The binder covers a patch of its target, a DUF956 family protein from Weissella, where strands, loops and helices meet. The surface mixes nonpolar and aromatic side chains with lysines and arginines, and the binder is an 86-residue minibinder with three helices.

Target sequence: MAQETKQPELKAPANALLSPVNIQPGYLFYGTKGIEFRSNKGGYIIVPWEQVEYVSLEIILNVYYRGIIIKIKPNQKVSAGQPDMSGRTLEFVGGKPKRALPILQEHLAPDQIRHRLGVFARRKAKKS

Starting binder: GEEELKELMAALEAAGKKLDPDNLSDHQVFYVLFKKTLKMTIKIAKEKGEEPDPDLVGDLRLGMSAIKQDISDAEREELMKYAAAQ

Structure prediction before any mutation:
């Protein structure tokens, strides 16, 4: 049996930043099969765990988790009814990344989970 | 002044470490700290006759926005009332 369908482990509000002019409010669902985004307008994106190259947790001033970035591996099989998302980077504001972290750790290797600081914090971290 | 800004930044760090994602009071405190730090950053720059650091201002405003997105609509209304009373 390849996979089981279950309730999501975490449902969290999030805005998908699909382009500079296309921001879609909705929800991220972190589940046993992967991460799903459901737009409030009815669209959805499904990223199975095996298709995740890495996730990056975005942290403001090294103190507050702002959002999550999902990098999808190249050359992935396309699920029925889904666009080919191979190689894309999906950016979300919200999504309760601090709460999601232990779920990500259950499904991803440590080197697949990154933390990215905001602009000011990155600048300060480089200062000697 | 500069010492007050350092204290606010330290308070932000402590609040981040203690934040319970399901606790509205923690979010309220954190939001007010971001807001106070933003105001102090702008005040210090104005006193020096300078523009405030755009990277810091940007990160602080993003933090305030992110906190509002992490809570329900009802909690967001309560947060805004709390912040206005501060």
């Amino acid at each position: 049996m390849a996979q089981e369908t279950k309730q999501p482990e975490l449902k969290a509000p999030a805005n998908a930043l699909l382009s500079p002019v296309n921001i879609q409010p909705g929800y991220l669902f972190y589940g046993t099969k992967g991460i799903e985004f459901r737009s409030n307008k009815g669209g959805y994106i499904i990223v199975p765990w095996e298709q995740v190259e890495y996730v990056s947790l975005e942290i403001i001033l090294n103190v507050y988790y702002r959002g999550i970035i999902i990098k999808i591996k190249p050359n992935q099989k396309v699920s029925a009814g889904q666009p080919d998302m191979s190689g894309r980077t999906l950016e979300f504001v919200g999504g309760k990344p601090k709460r999601a972290l232990p779920i990500l750790q259950e499904h991803l290797a440590p080197d697949q989970i990154r933390h990215r600081l905001g602009v000011f914090a990155r600048r300060k971290a480089k200062k000697s | 002044g500069e010492e007050e800004l350092k204290e606010l930044m330290a308070a932000l760090e402590a609040a981040g470490k203690k934040l319970d994602p399901d606790n509205l009071s923690d979010h309220q405190v954190f939001y007010v700290l971001f807001k106070k730090t933003l105001k102090m950053t702008i005040k210090i720059a104005k006193e020096k006759g300078e523009e405030p650091d755009p990277d810091l201002v940007g990160d602080l405003r993003l933090g305030m926005s992110a906190i509002k997105q992490d809570i329900s609509d009802a909690e967001r209304e309560e947060l805004m009332k709390y912040a206005a009373a501060q």

All structures here are computed, and every effect on binding is inferred from those models rather than measured. Each candidate is made from, and compared with, the reference: the best design up to that point.

## Candidate 1

What does D22E, in the loop after the binder's first helix, do to binding?

Prediction: The replacement is computed to be favorable. D22 forms a salt bridge with target R99, whereas E22 pairs with both R99 and K96, probably thanks to its extra methylene. Although binder L56 loses contact with target L61, this candidate becomes the reference.

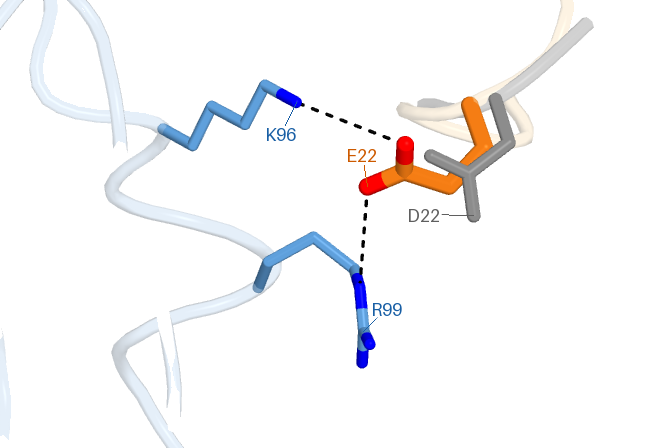
D22E beside target K96 and R99, with the old side chain gray, the new one orange and target residues blue. Dashes in these pictures mark polar contacts in a single prediction; only those that persist from model to model count as bonds in the text.

## Candidate 2

How does the binder fare with H27E in helix 2 and L60V in helix 3?

Prediction: It is a far poorer predicted binder. In the reference, H27 grazes target Y64 and L60 rests against target L61. The candidate has no reliable pose, so its contacts are unknown. Shortening L60 could loosen nonpolar packing, but the new charge at 27 may also matter.

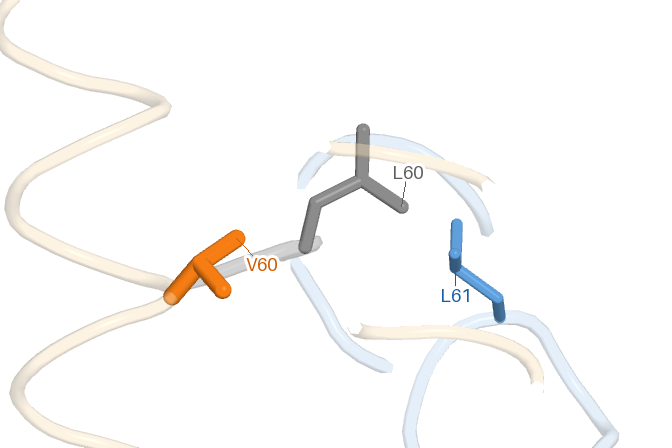
L60V near target L61, overlaid on the reference pose.

## Candidate 3

What follows from F34D in helix 2 with D59K in helix 3?

Prediction: The pair is expected to reduce affinity sharply. F34 lies against target I60, L61, V63 and Y64, while D59 hydrogen-bonds to the backbone of target V119 and F120. No dependable complex emerges. Aspartate is a poor match for a nonpolar patch, and lysine cannot accept hydrogen bonds from backbone NH groups, so either could be responsible.

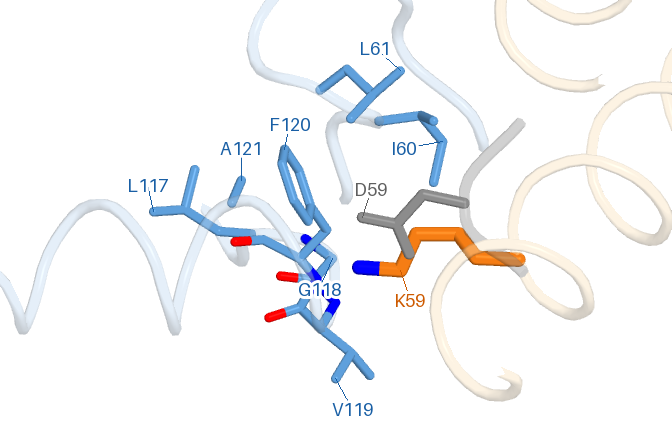
D59K overlaid on the reference pose, near target L61, V119 and F120.

## Candidate 4

What is the effect of F30M in helix 2 with D59E in helix 3?

Prediction: Together they are predicted to improve binding greatly. F30 touches target V63 and Y64; M30 keeps only Y64, while binder E13 picks up V63. E59 still nestles against target L61, G118 and F120, but its backbone hydrogen bonds go to L61 and V119 instead of V119 and F120. The longer acid may bridge these two target segments better, though its share of the gain is not isolated. Both replacements enter the reference.

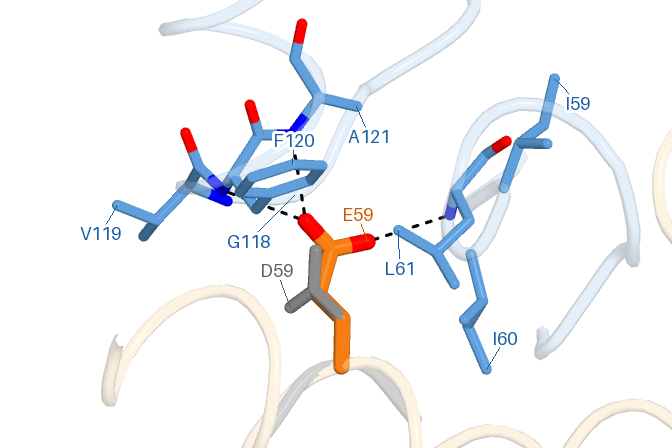
D59E with target L61, G118, V119 and F120.

## Candidate 5

How do E22R in the loop and L56P in helix 3 affect the design?

Prediction: They are computed to be strongly unfavorable. E22 pairs with target K96 and R99, and L56 leans on target F120. The candidate cannot be placed with confidence. Arginine would face like charges, and proline could distort the helix.

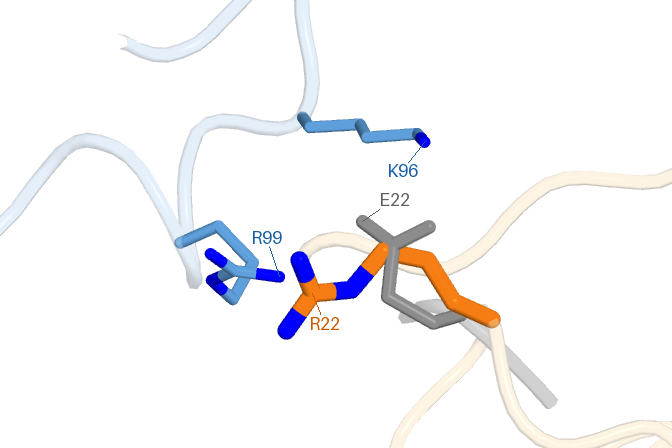
E22R near target K96 and R99, overlaid on the reference pose.

## Candidate 6

What happens when helix 3 takes E59N, L60M and L62Y?

Prediction: The result is a much poorer predicted binder, with an uncertain pose. In the reference, E59 bonds to the target backbone, L60 meets target L61, and L62 brushes target I60 and R66. Asparagine gives up both reach and charge, which may matter, but the other replacements could contribute.

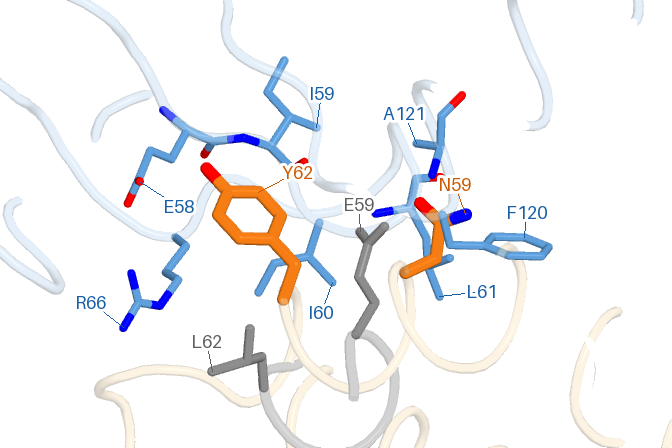
E59N and L62Y overlaid on the reference pose, near target I60, L61, R66 and F120.

## Candidate 7

What comes of F34Y in helix 2, D53G in the following loop and E59D in helix 3?

Prediction: The trio is predicted to impair binding severely, and yields no trustworthy pose. F34Y adds a hydroxyl to a ring on the nonpolar patch, D53G removes an acid that pairs with target R123, and E59D shortens the link to the target backbone. Earlier designs dock with D59, so that replacement alone seems unlikely to explain the lost pose.

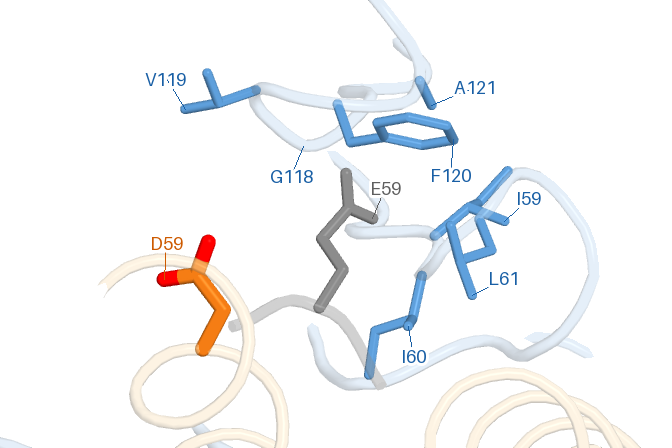
E59D near target L61, V119 and F120, overlaid on the reference pose.

## Candidate 8

How does the design respond to E22D in the loop, H27Y in helix 2 and D70E in helix 3?

Prediction: The combination is expected to enhance affinity. Back as aspartate, residue 22 keeps target R99 but releases K96. E70 takes up that lysine in a salt bridge, replacing the hydrogen bond from D70 to target Y64. Y27 lies against Y64, as H27 does in the reference, and binder P21 gains a backbone hydrogen bond to K96. Handing K96 to E70 may make the longer acid at 22 unnecessary. All three replacements are carried forward.

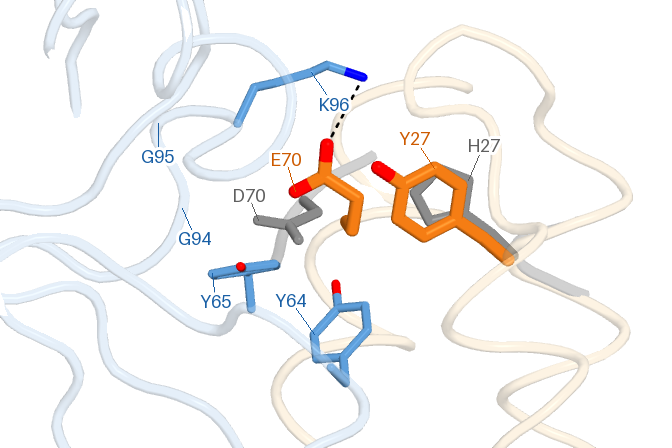
D70E and H27Y with target Y64 and K96.

## Candidate 9

What do M9W in helix 1 and R61A and L62Q in helix 3 bring?

Prediction: They are computed to be highly unfavorable. W9 settles against target L61 and F120, where M9 only skims F120 and K124. Binder residue 61 has no consistent target contact in either form, and Q62 keeps target I60 but loses R66. The bridge from E70 to target K96 disappears, as do backbone hydrogen bonds to K96 and K98. These losses may outweigh the added packing.

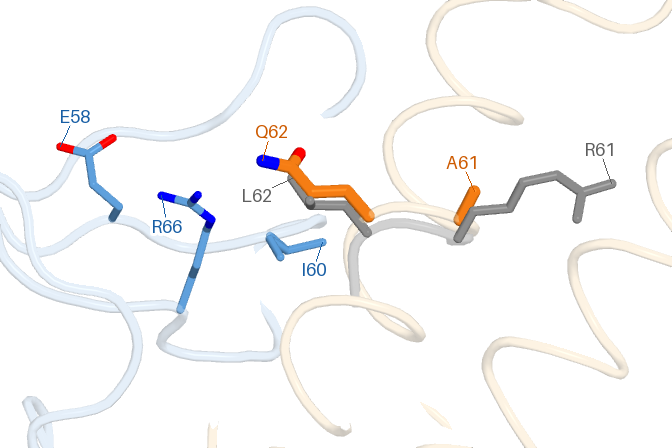
L62Q and R61A with target E58, I60 and R66.

## Candidate 10

Where do P54Y, E59D and L62E, all in helix 3, leave the binder?

Prediction: They are expected to reduce affinity substantially. Neither P54 nor Y54 holds a target contact. E59, which in this reference bonds to the backbone of target L61, V119, F120 and A121, gives way to an aspartate that merely touches L61. E62 trades packing against target I60 and R66 for a place near target E58. Lost hydrogen bonds and charge repulsion are both plausible causes.

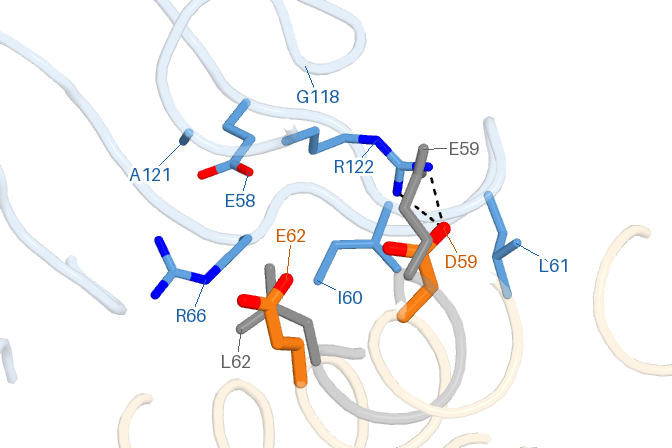
E59D and L62E with target E58, I60, L61 and R66.

## Candidate 11

What is the outcome of L12R in helix 1 with E59A and E70Q in helix 3?

Prediction: This is a far poorer predicted binder, and its placement is unresolved. L12 only grazes target L61 and V63, but E59 and E70 hold the target backbone and K96 respectively. Removing both carboxylates while adding a positive charge probably suits this basic surface badly.

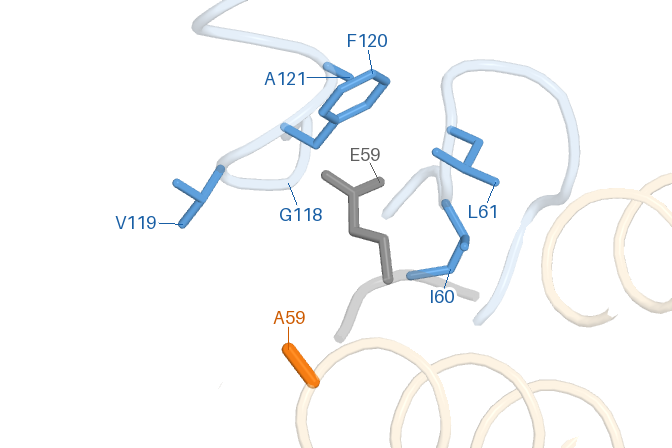
E59A overlaid on the reference pose, near target L61, V119, F120 and A121.

## Candidate 12

What does A66L in helix 3 do on its own?

Prediction: It is predicted to impair binding markedly. A66 touches target R66, and L66 reaches Y64 as well. However, binder M30 loses target Y64, F34 loses target I60, and P21 loses its hydrogen bond to target K96. The bulkier side chain seems to displace its neighbors.

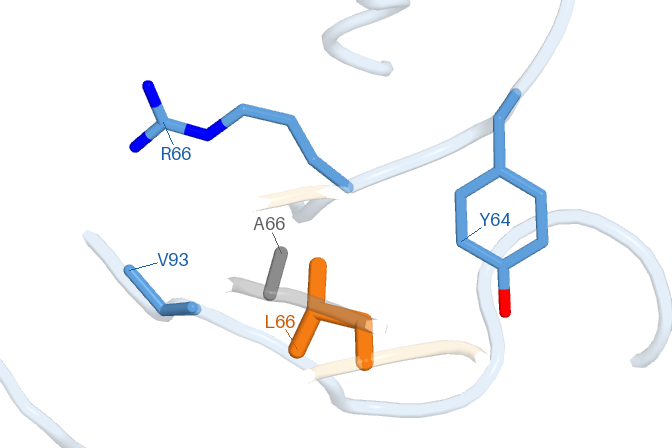
A66L with target Y64, R66 and V93.

## Candidate 13

How do the adjacent helix 3 replacements E59M and L60I fare?

Prediction: They are computed to be very unfavorable. M59 lies against target I60 and L61 but makes none of the backbone hydrogen bonds of E59, suggesting that length alone is insufficient. The new isoleucine barely reaches target L61, which the leucine contacts well, and the bridge from E70 to target K96 is lost.

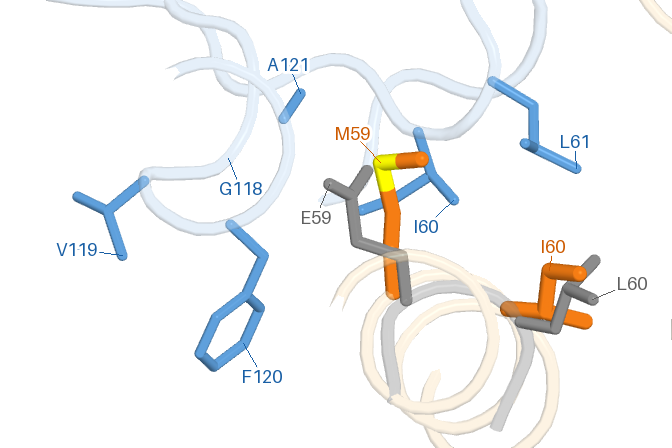
E59M and L60I with target I60, L61, V119 and F120.

## Candidate 14

What does adding a methyl group to helix 3 through G63A do?

Prediction: The replacement is expected to reduce affinity. G63 scarcely meets target I60, whereas A63 presses against it, and binder F34 loses its own contact with that residue. Glycine may leave room for the ring to approach.

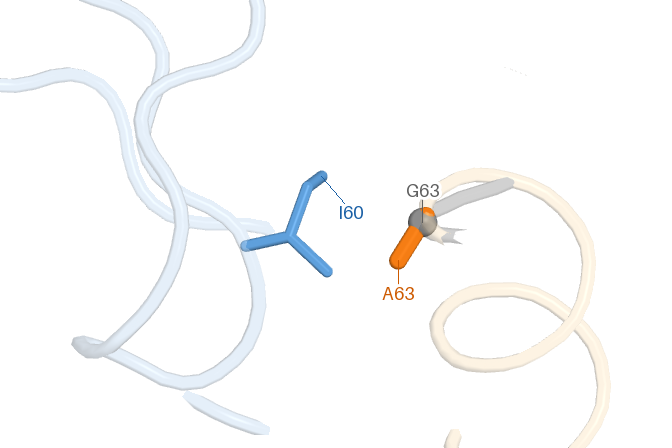
G63A beside target I60.

## Candidate 15

What results from M30A in helix 2 with D55E and L56F in helix 3?

Prediction: The set is predicted to impair binding heavily. A30 still touches target Y64 and F56 still touches target F120. E55 keeps target V119 but lacks the F120 contact and R123 salt bridge of D55. Binder L12 gains contacts as Y27 loses target Y64 and F34 loses target V63, suggesting a shifted, less suitable fit.

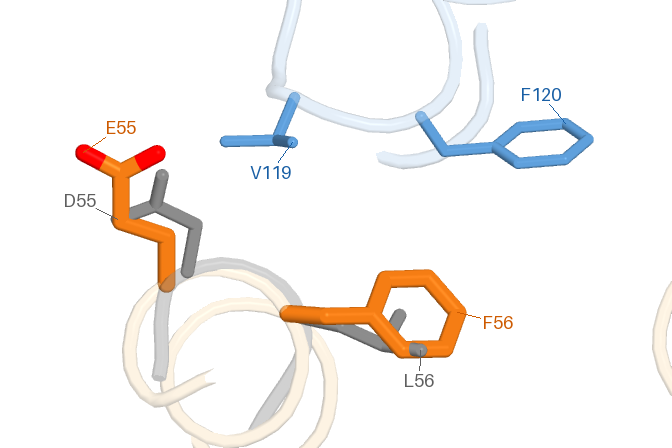
D55E and L56F near target V119 and F120, with the reference binder overlaid on the new pose.

## Candidate 16

What about A83V, near the end of helix 3?

Prediction: It makes a much poorer predicted binder. Neither side chain has a consistent target contact. Binder L19 and P21 lose backbone hydrogen bonds to target K98 and K96, but the contacts do not explain how this distant replacement acts.

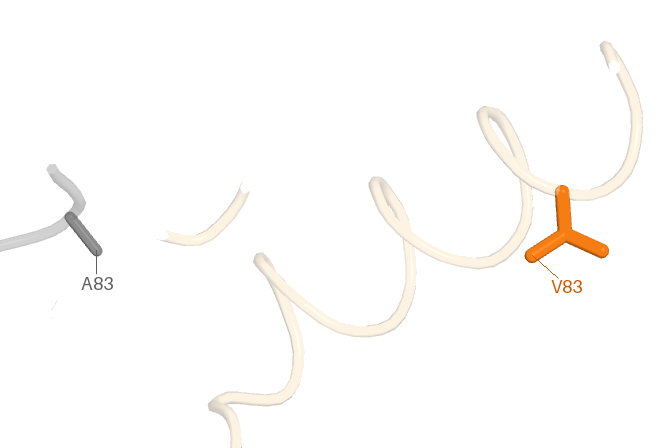
A83V, with the reference binder overlaid on the new pose and no target residue close enough to draw.

## The resulting design

Candidate 8 is the best overall, a far better predicted binder than the start, with a confidently modelled interface. It carries H27Y, F30M, D59E and D70E, with residue 22 restored to aspartate.

Final binder: GEEELKELMAALEAAGKKLDPDNLSDYQVMYVLFKKTLKMTIKIAKEKGEEPDPDLVGELRLGMSAIKQEISDAEREELMKYAAAQ

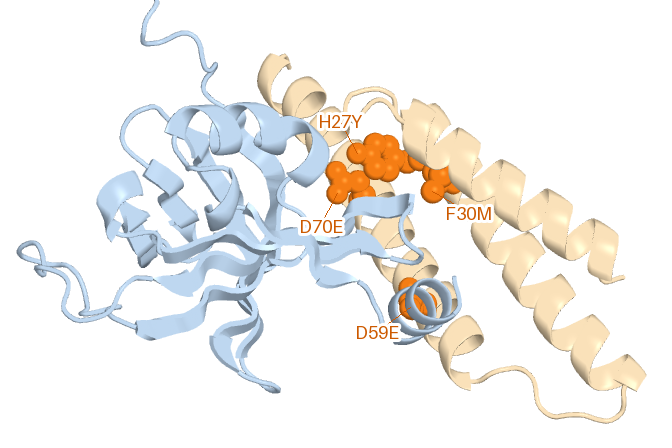
The whole final complex, with the target pale blue, the binder pale orange and side chains that differ from the start as orange spheres.

## What this target wants

The predictions favor a glutamate at binder position 59, hydrogen-bonding to the target backbone at L61 and V119 through A121. Every candidate that replaces this glutamate fares much worse, although each carries other replacements too.

They also favor nonpolar and aromatic packing nearby: binder F34 across target I60, L61, V63 and Y64; binder Y27, M30 and I67 against Y64; and binder L56, L60 and L62 against target F120, L61 and I60 respectively. Around this, acids meet the target's positive charges, with D20 and D22 at R99, E70 at K96, and D53 and D55 at R123. The binder backbone from G16 to P21 adds hydrogen bonds to target K96 and K98.

The models argue against enlarging binder G63 or A66, where extra contact comes with lower predicted affinity, and against valine at 83. Less certainly, since these occur only in combinations, they disfavor positive charge at 22 or 59, acids at 34 or 62, β-branched residues at 60 and proline at 56.